# Fitting a minibinder to a DUF695 domain

An arginine reaches out from a β-strand on this DUF695 domain-containing protein from Paenibacillaceae, with a tryptophan nearby and an acidic helix alongside. A 76-residue minibinder is modelled against this patch.

Target sequence: MSDQWKVYLSKSKTLIRVDVGIIEDVPINDAVTLLEVNIKSRSFFSKKLDNELVGKVEDEIDSHLTDLDFVVGAITYADSKSFYYYTKQKDLLFNMLNKVLSKYKKLKCVISIGDDPNWQFYLENLYPDDLKSN

Starting binder: MLSYEEIAALLAARKAQLRALLREPRKGIYRSPIARRLERQAADLIQEIFEFADMLRRMTGGDGARDFDFDFDFDD

A model of the two together, with the target as the first chain:
């Protein structure tokens, strides 16, 4: 698995950062669960997300991941950011995410979980269309 | 206190900066730490673009629509 990432604007004008190197290995056997972590500001007066703080959240999550967890990308919206993980150990990852995210009182964080054994979200929503044509 | 013209110039400058940032010759394929730095720079520019566009909209009598979709053409 090579370390190859792309940052681009999607057709819907969202900012996507995606691991394009992992395409060679997908779908990864038994990594059948997709988790989304959506992060917003709790600020009543401003919905402006503190991108440096969100980067620290990503760093802390990364420090707890195992080789059963796969970081595949992130989507940045106008006032929120989502991180995407596939995992072989959904209960452990979910519990770790809750523990980490609870430390960040200035952020409103929502975890969503779904089955995606064919990695359809990665292939259709994260991976850039222009790399499919080349 | 900024004028309409000053805000419009800042908006145009930030759009130009974002366009330049995202048109890297290698299609922007990088190792993770570099990609994260690029993502942060782009995200900060996008926030500024949205804020300036909202200011201009408010100055012309519109409600600030935070779902403003700005047009980028990267095929120059």
């Amino acid at each position: 698995m090579s370390d190859q990432w792309k940052v681009y604007l999607s057709k819907s004008k969202t900012l996507i950062r995606v691991d394009v190197g992992i395409i060679e290995d997908v779908p990864i056997n038994d990594a059948v669960t997709l988790l989304e972590v959506n992060i917003k500001s709790r600020s009543f007066f401003s919905k402006k997300l503190d991108n440096e703080l969100v980067g620290k959240v990503e760093d802390e999550i990364d420090s707890h991941l195992t080789d059963l967890d796969f970081v595949v990308g992130a989507i940045t919206y106008a006032d929120s950011k989502s991180f995407y993980y596939y995992t072989k150990q959904k209960d452990l990852l979910f519990n770790m995410l809750n523990k980490v995210l609870s430390k960040y009182k200035k952020l409103k964080c929502v975890i969503s979980i779904g089955d995606d054994p064919n990695w359809q979200f990665y292939l259709e929503n994260l991976y850039p269309d222009d790399l499919k044509s080349n | 206190m900024l004028s309409y013209e000053e805000i419009a110039a800042l908006l145009a400058a930030r759009k130009a900066q974002l366009r330049a940032l995202l048109r890297e010759p290698r299609k922007g394929i990088y190792r993770s730490p570099i990609a994260r730095r690029l993502e942060r720079q782009a995200a900060d520019l996008i926030q500024e673009i949205f804020e300036f566009a909202d200011m201009l909209r408010r100055m012309t009598g519109g409600d600030g629509a935070r779902d403003f979709d700005f047009d980028f053409d990267f095929d120059d």

Every structure and outcome here is computed, with designs judged at their predicted interface and nothing measured. Each mutant is compared with the parent, the best design so far.

The binder starts with its second helix across target R17 and the loop before that helix beside target W5. Its first helix and phenylalanine-rich tail both reach target L9.

## 1. What do a glycine in the helix and a longer acid in the tail do?

A35G with D69E is disfavored by the calculation. Binder A35 rests against target W5 and R17, whereas glycine only grazes V7 and R17. In the tail, E69 loses a faint contact with target K13, and F72 leaves L9. Removing a methyl group plausibly costs both packing and helix stability, though the tail may contribute.

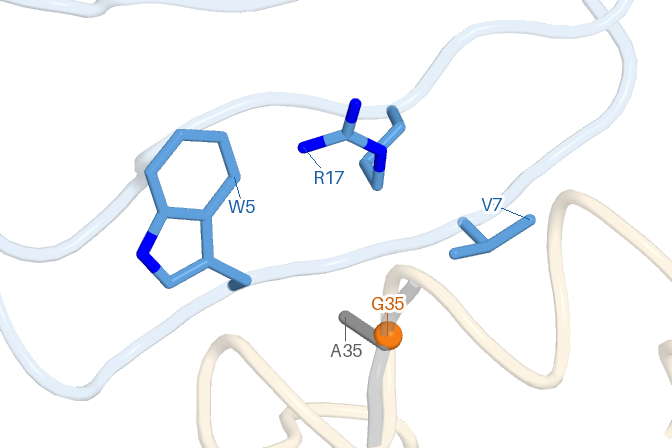
A35G beside target W5, V7 and R17, with the old side chain gray, the new one orange and target residues blue. Only one of the repeated predictions is pictured each time, with dashes for its possible hydrogen bonds; the text counts only contacts that most of the models share.

## 2. How does the binder fare with a rebuilt loop and a shorter residue 46?

G28W, Y30T, R31W and I46V together rank worse. Neither new tryptophan adds a contact, and T30 keeps the hydrogen bond to target W5, which runs between backbones. The visible losses lie elsewhere: V46 falls short of target L15, and binder F72 comes off L9.

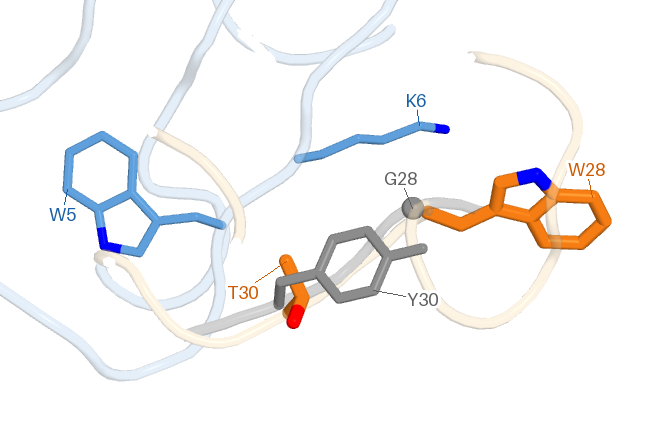
Y30T and G28W near target W5 and K6.

## 3. Can aromatic rings stand in for charges?

With R31Y, E39F, R40Y and E51D, predicted affinity is about unchanged. Binder E39 forms salt bridges with target R17 and K81; phenylalanine trades them for broad packing that includes L15, A74 and T76. Y40 hydrogen-bonds to target E58, while positions 31 and 51 keep their partners. Binder Q47 loses its hydrogen bonds to target L49 and N51, so gains and losses may cancel.

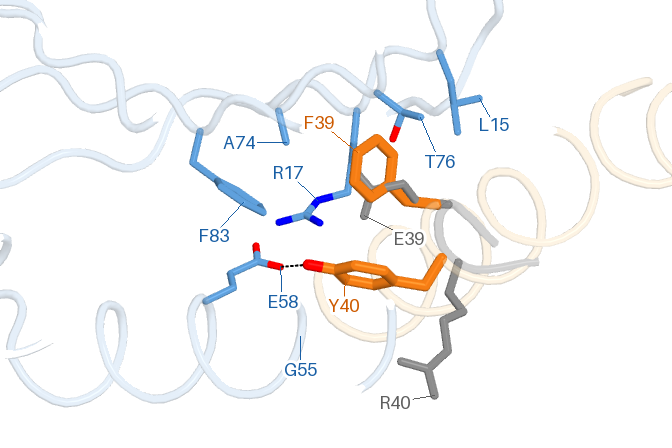
E39F and R40Y among target L15, R17, E58, A74 and T76.

## 4. What comes of shorter acids, a serine and a proline?

The modelled interaction gets stronger with R31S, E39D, D44P and E48D, and this mutant becomes the parent. D39 keeps the salt bridges to target R17 and K81 without sitting close to the like-charged E58. Binder D48 finds a new salt bridge with target K48, and binder R26 gains a backbone hydrogen bond to K6.

S31 and P44 loosen their contacts with target D3 and N51, respectively. Better charge placement is a reasonable explanation, but no substitution can take sole credit.

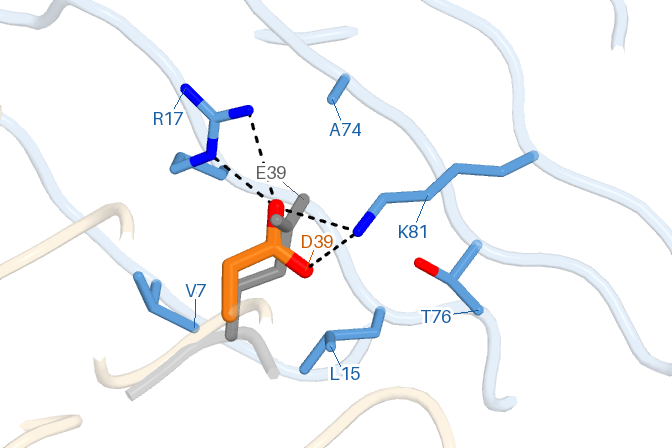
E39D near target R17 and K81.

## 5. What happens when two tyrosines arrive and two phenylalanines leave?

R26Y, S32Y, F50E and F74L are computed to be unfavorable. Y26 preserves the backbone bond to target K6, and Y32 adds hydrogen bonds to E58 and D62. However, E50 no longer lies against target K13, L74 loses L9, and binder R40 lets go of G55. The new polar contacts apparently fail to repay the lost packing.

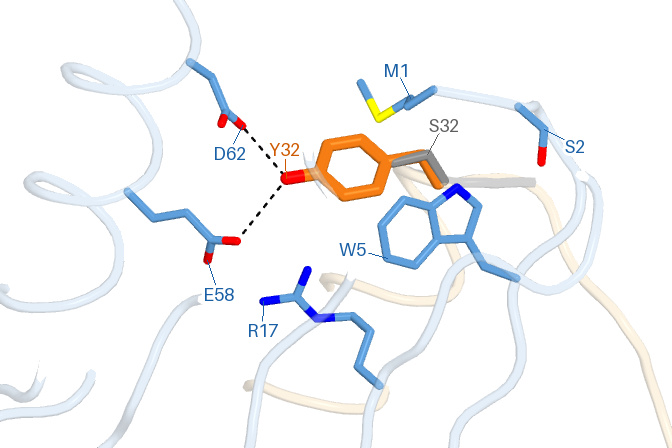
S32Y beside target M1, W5, E58 and D62.

## 6. What if two isoleucines become valines?

Predicted affinity rises with I29V and I46V, and both are carried forward into a new parent. In the loop, V29 still touches target Q4 and V20 but swaps W5 for K6, while binder G28 gains a backbone hydrogen bond to K6. V46 only skims the target where isoleucine met L9. A better-seated loop seems the likelier cause, though the pair is not separated.

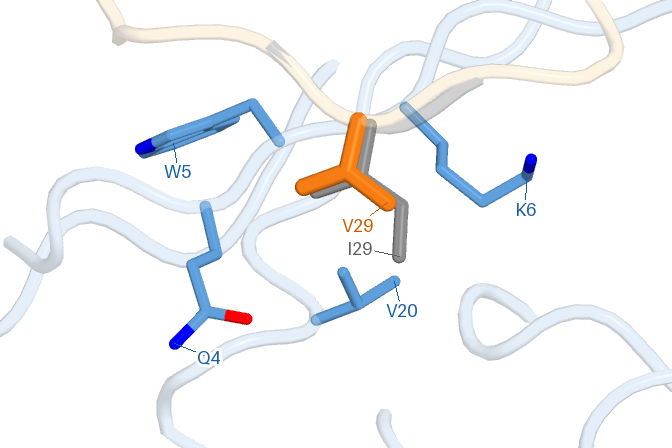
I29V among target Q4, W5, K6 and V20.

## 7. How do lysine at 36 and histidine at 50 compare?

R36K with F50H ranks about level with the parent, which stays. Binder R36 forms salt bridges with target E58, D59 and D62, but also sits near the positive R17. Lysine keeps the bridges to D59 and D62 and eases that like-charge proximity. H50 packs where phenylalanine did and adds a hydrogen bond to the backbone of target K13.

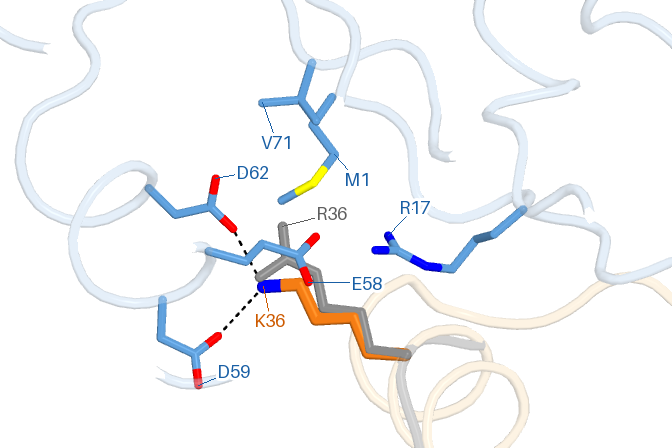
R36K facing target R17, E58, D59 and D62.

## 8. What about that histidine with a glycine at 43?

The calculation is essentially indifferent to A43G with F50H. Glycine gives up most of alanine's contact with target T76. H50 again bonds to the K13 backbone and rests on target A78. Two level results suggest that histidine is an acceptable ring here.

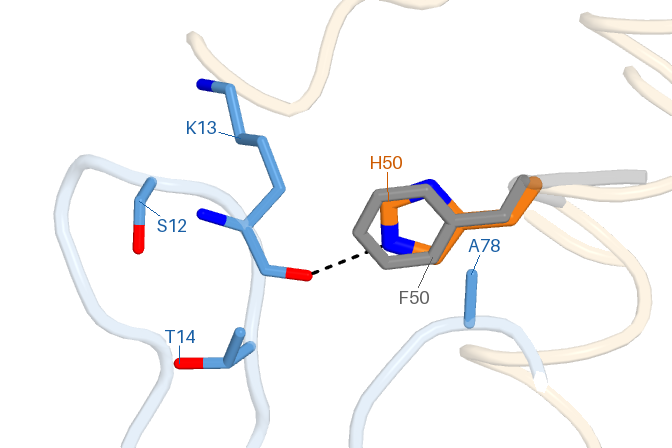
F50H beside target K13 and A78.

## 9. What follows from a polar residue 29 and a nonpolar residue 39?

V29H and D39L make the modelled interaction much weaker. H29 retains target Q4 but loses K6 and V20, and binder R26 loses its backbone bond to K6. L39 touches target L15 and R17 but cannot form salt bridges with R17 or K81. Since phenylalanine at 39 was tolerated in mutant 3, lost charge may be only part of the explanation.

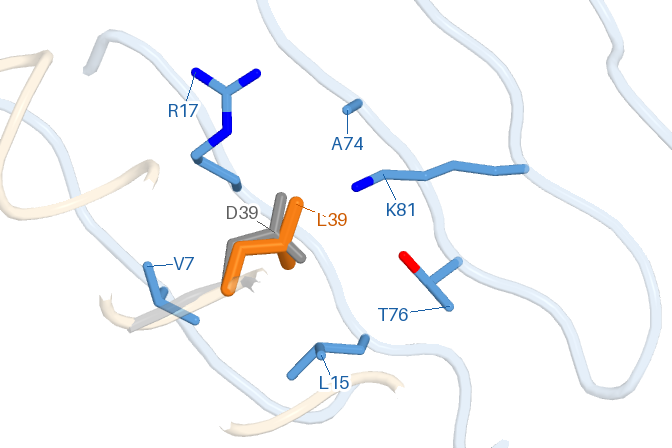
D39L near target L15, R17 and K81.

## 10. Does it matter if the second helix turns more acidic?

S32E with R40T leaves predicted affinity roughly where it was. E32 still packs against target M1 and W5 and gains a backbone hydrogen bond to D3, but approaches the negative E58 and D62. T40 surrenders arginine's salt bridges to target E58 and D59 and its bond to G55. The contacts do not explain why this costs so little.

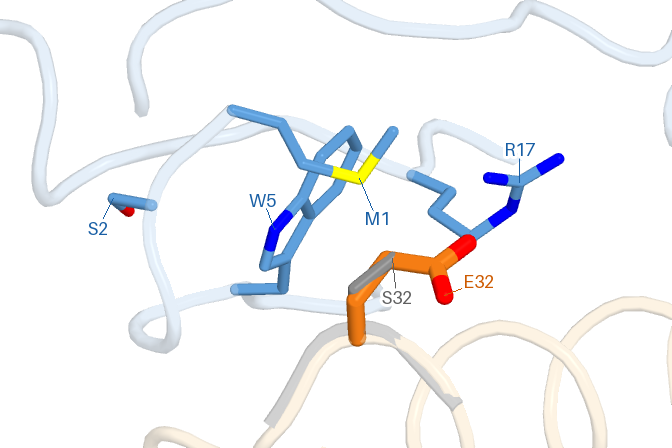
S32E near target M1, S2, W5 and R17.

## 11. How do large rings at 36 and 39 fare, alongside changes at 47 and 70?

R36Y, D39W, Q47N and F70E are strongly disfavored by the calculation. Y36 replaces the salt bridges to the target's acidic helix with a hydrogen bond to D59. W39 packs widely but has no charge to offer target R17 and K81. The shorter N47 reaches only target N51, and E70 loses a marginal contact.

The binder's backbone bonds to target K6 also vanish. W39 touches the same residues as the earlier F39, so such packing evidently guarantees little.

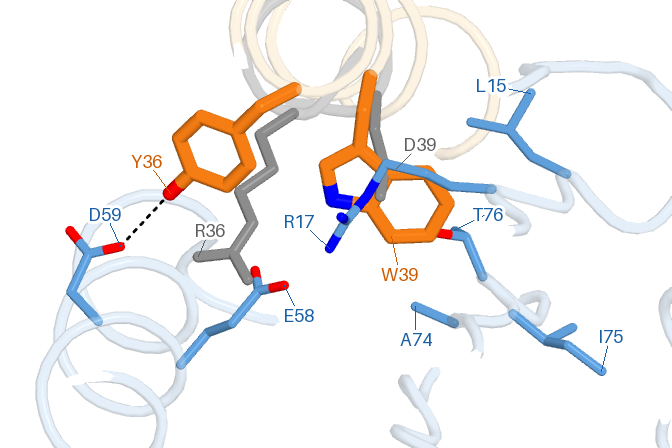
D39W and R36Y among target L15, R17, E58, D59 and T76.

## 12. What do three larger side chains and one smaller one change?

The mutant with G28Y, S32Y, L38V and A43K ranks worse. Y32 again bonds to target E58 and D62, V38 keeps V7, and K43 reaches the L49 backbone while lying against the like-charged K81. The loop rearranges: Y28 lacks glycine's bond to target K6, binder P25 makes one instead, and V29 leaves V20. That shift, or crowding at 43, may outweigh the additions.

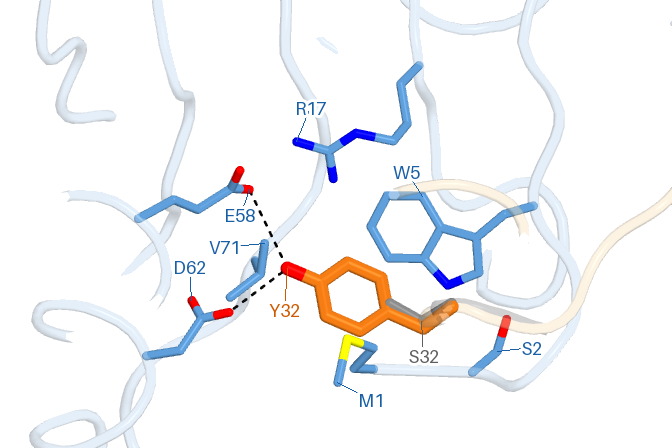
S32Y near target W5, R17, E58 and D62.

## 13. What happens with four changes along the second helix?

Predicted affinity falls sharply with L38I, D39N, A42P and F50Y. The model cannot place this binder reliably, so there are no new contacts to read. In the parent, these positions meet target V7, R17, K81, L15, K13 and A78. Proline may distort the helix where alanine faced L15, and asparagine removes a charge, but both explanations are conjecture.

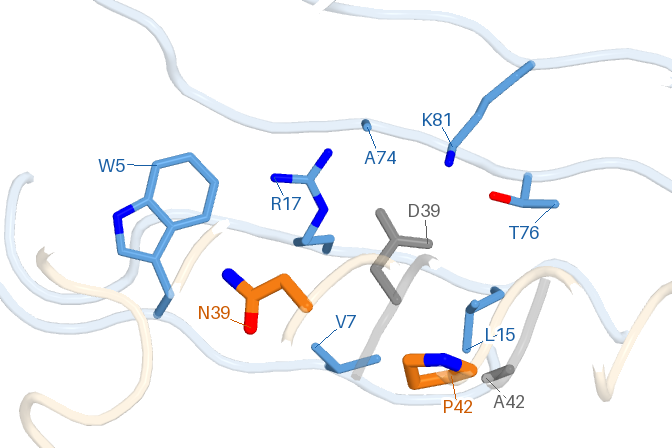
D39N and A42P with target V7, L15, R17 and K81.

## 14. How does a more hydrophobic second helix pair with a glycine in the first?

L18G, A43V, P44I and E51L are computed to be highly unfavorable. V43 adds target N51 to its contact with T76, while the other positions lose already faint contacts. Binder R40 also parts from target G55 and E58, although mutant 10 tolerated that. The contacts explain little, and glycine may instead destabilize the first helix.

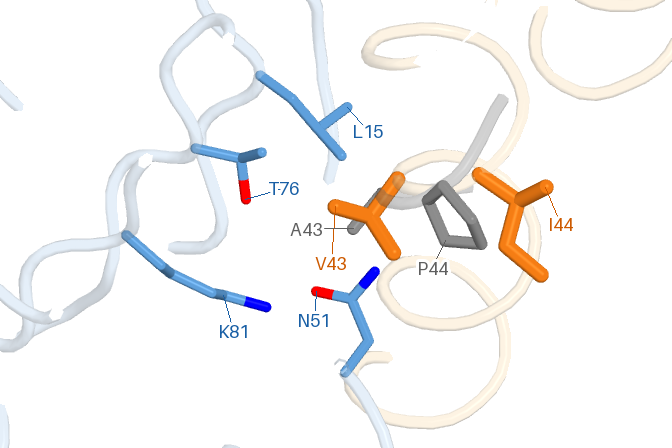
A43V and P44I near target N51, T76 and K81.

## 15. What if both valines grow, with changes at 51 and 70?

With V29L, V46I, E51D and F70Y, the modelled interaction weakens. I46 regains target L9, binder D51 forms a salt bridge with target K48, and Y70 makes no lasting contact. L29 holds target K6 and V20 but loses Q4, and the backbone bonds from binder R26 and G28 to K6 disappear. This fits the idea that valine seats the loop better.

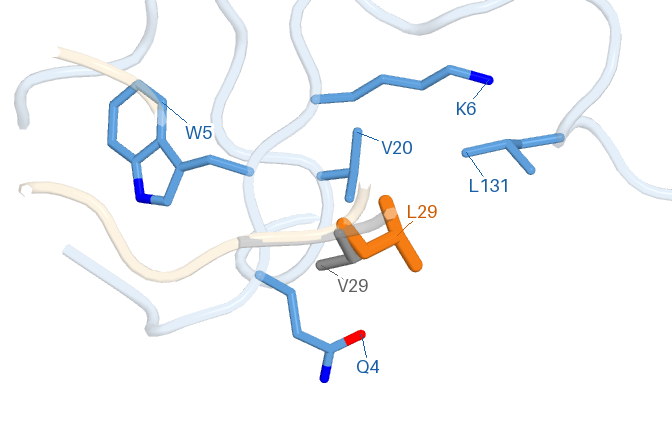
V29L among target Q4, W5, K6 and V20.

## 16. What does methionine at 47 do, with substitutions at 28, 36 and 70?

G28A, R36K, Q47M and F70D rank about the same as the parent. Binder Q47 hydrogen-bonds to target N51 and the backbones of Y77 and S80; methionine instead nestles against L49, T76 and S80, perhaps compensating through packing. A28 preserves the bond to target K6, K36 bridges to D59 and D62, and D70 loses only a glancing contact.

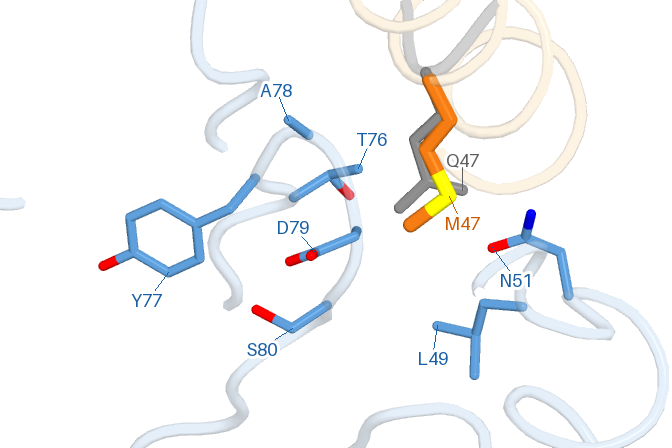
Q47M among target L49, N51, T76 and S80.

## 17. What comes of enlarging both alanines at 35 and 43, and changing 38 and 68?

A35Q, L38M, A43Y and F68E rank far worse. Q35 hydrogen-bonds to target R17, M38 keeps V7, and Y43 adds L49 and N51. Meanwhile E68 leaves target K13, binder G28 and V29 lose K6, and S32 loses W5. Larger side chains may be pushing the helix and loop out of position.

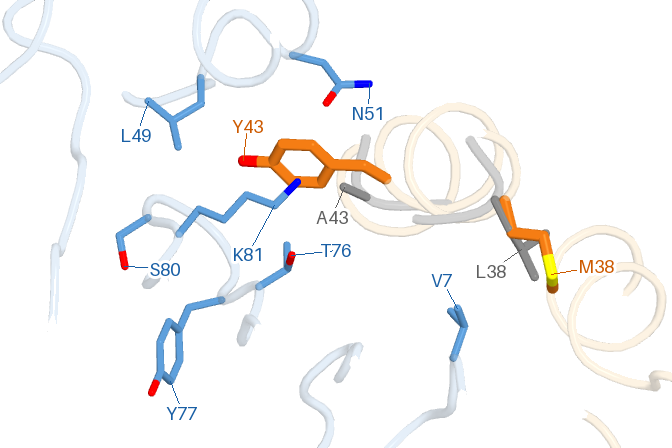
A43Y and L38M with target V7, L49, N51 and T76.

## 18. How do three aliphatic residues and a charge reversal behave?

K27E, S31I, P44L and F74L lower predicted affinity. I31 settles against target D3, L44 meets N51, and L74 keeps L9. E27 only brushes target K6, as lysine did, but binder R26, G28 and V29 all lose their contacts with it. Again, added packing seems not to offset a displaced loop.

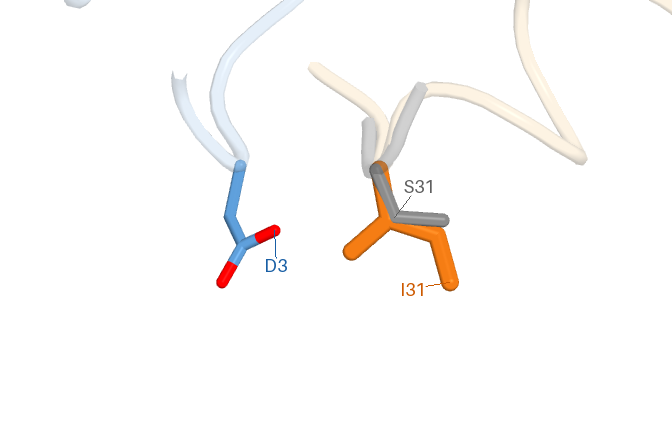
S31I beside target D3.

## The resulting design

The best design is mutant 6, which carries I29V, R31S, E39D, D44P, I46V and E48D. It ranks better than the start, and its interface is predicted with confidence.

Final binder: MLSYEEIAALLAARKAQLRALLREPRKGVYSSPIARRLDRQAAPLVQDIFEFADMLRRMTGGDGARDFDFDFDFDD

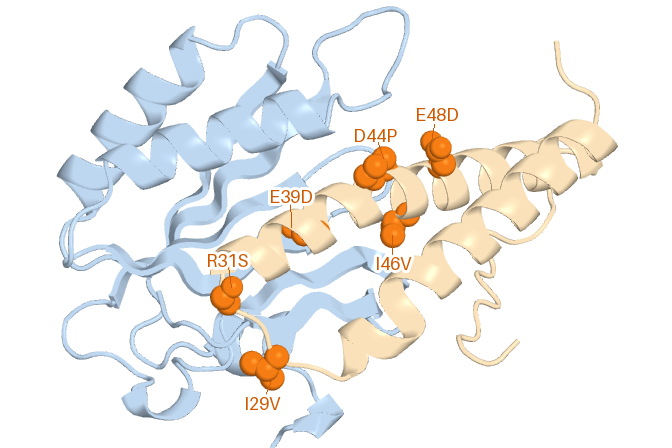
The final complex, with the target pale blue, the binder pale orange and side chains that differ from the start as orange spheres.

## What this target wants

Because substitutions always came in groups, these preferences are inferences. The predictions favor a binder whose backbone at 26, 28 and 30 hydrogen-bonds to target K6 and W5, with a compact valine at 29. Losing bonds to K6 repeatedly accompanies a worse rank.

Along the second helix, they favor complementary charges: arginine or lysine at 36 for target D59 and D62, aspartate at 39 for R17 and K81, and aspartate at 48 for target K48. The arginine at 40 appears replaceable.

Between the charges, the calculation favors alanines at 35, 42 and 43, a hydrophobic residue at 38 for target V7, glutamine or methionine at 47 near T76, and phenylalanine or histidine at 50 over A78. Tail phenylalanines at 68, 72 and 74 cover target K13 and L9.

The predictions argue against enlarging the alanines, putting proline at 42, stripping the charges from both 36 and 39, or adding bulk that unseats the loop.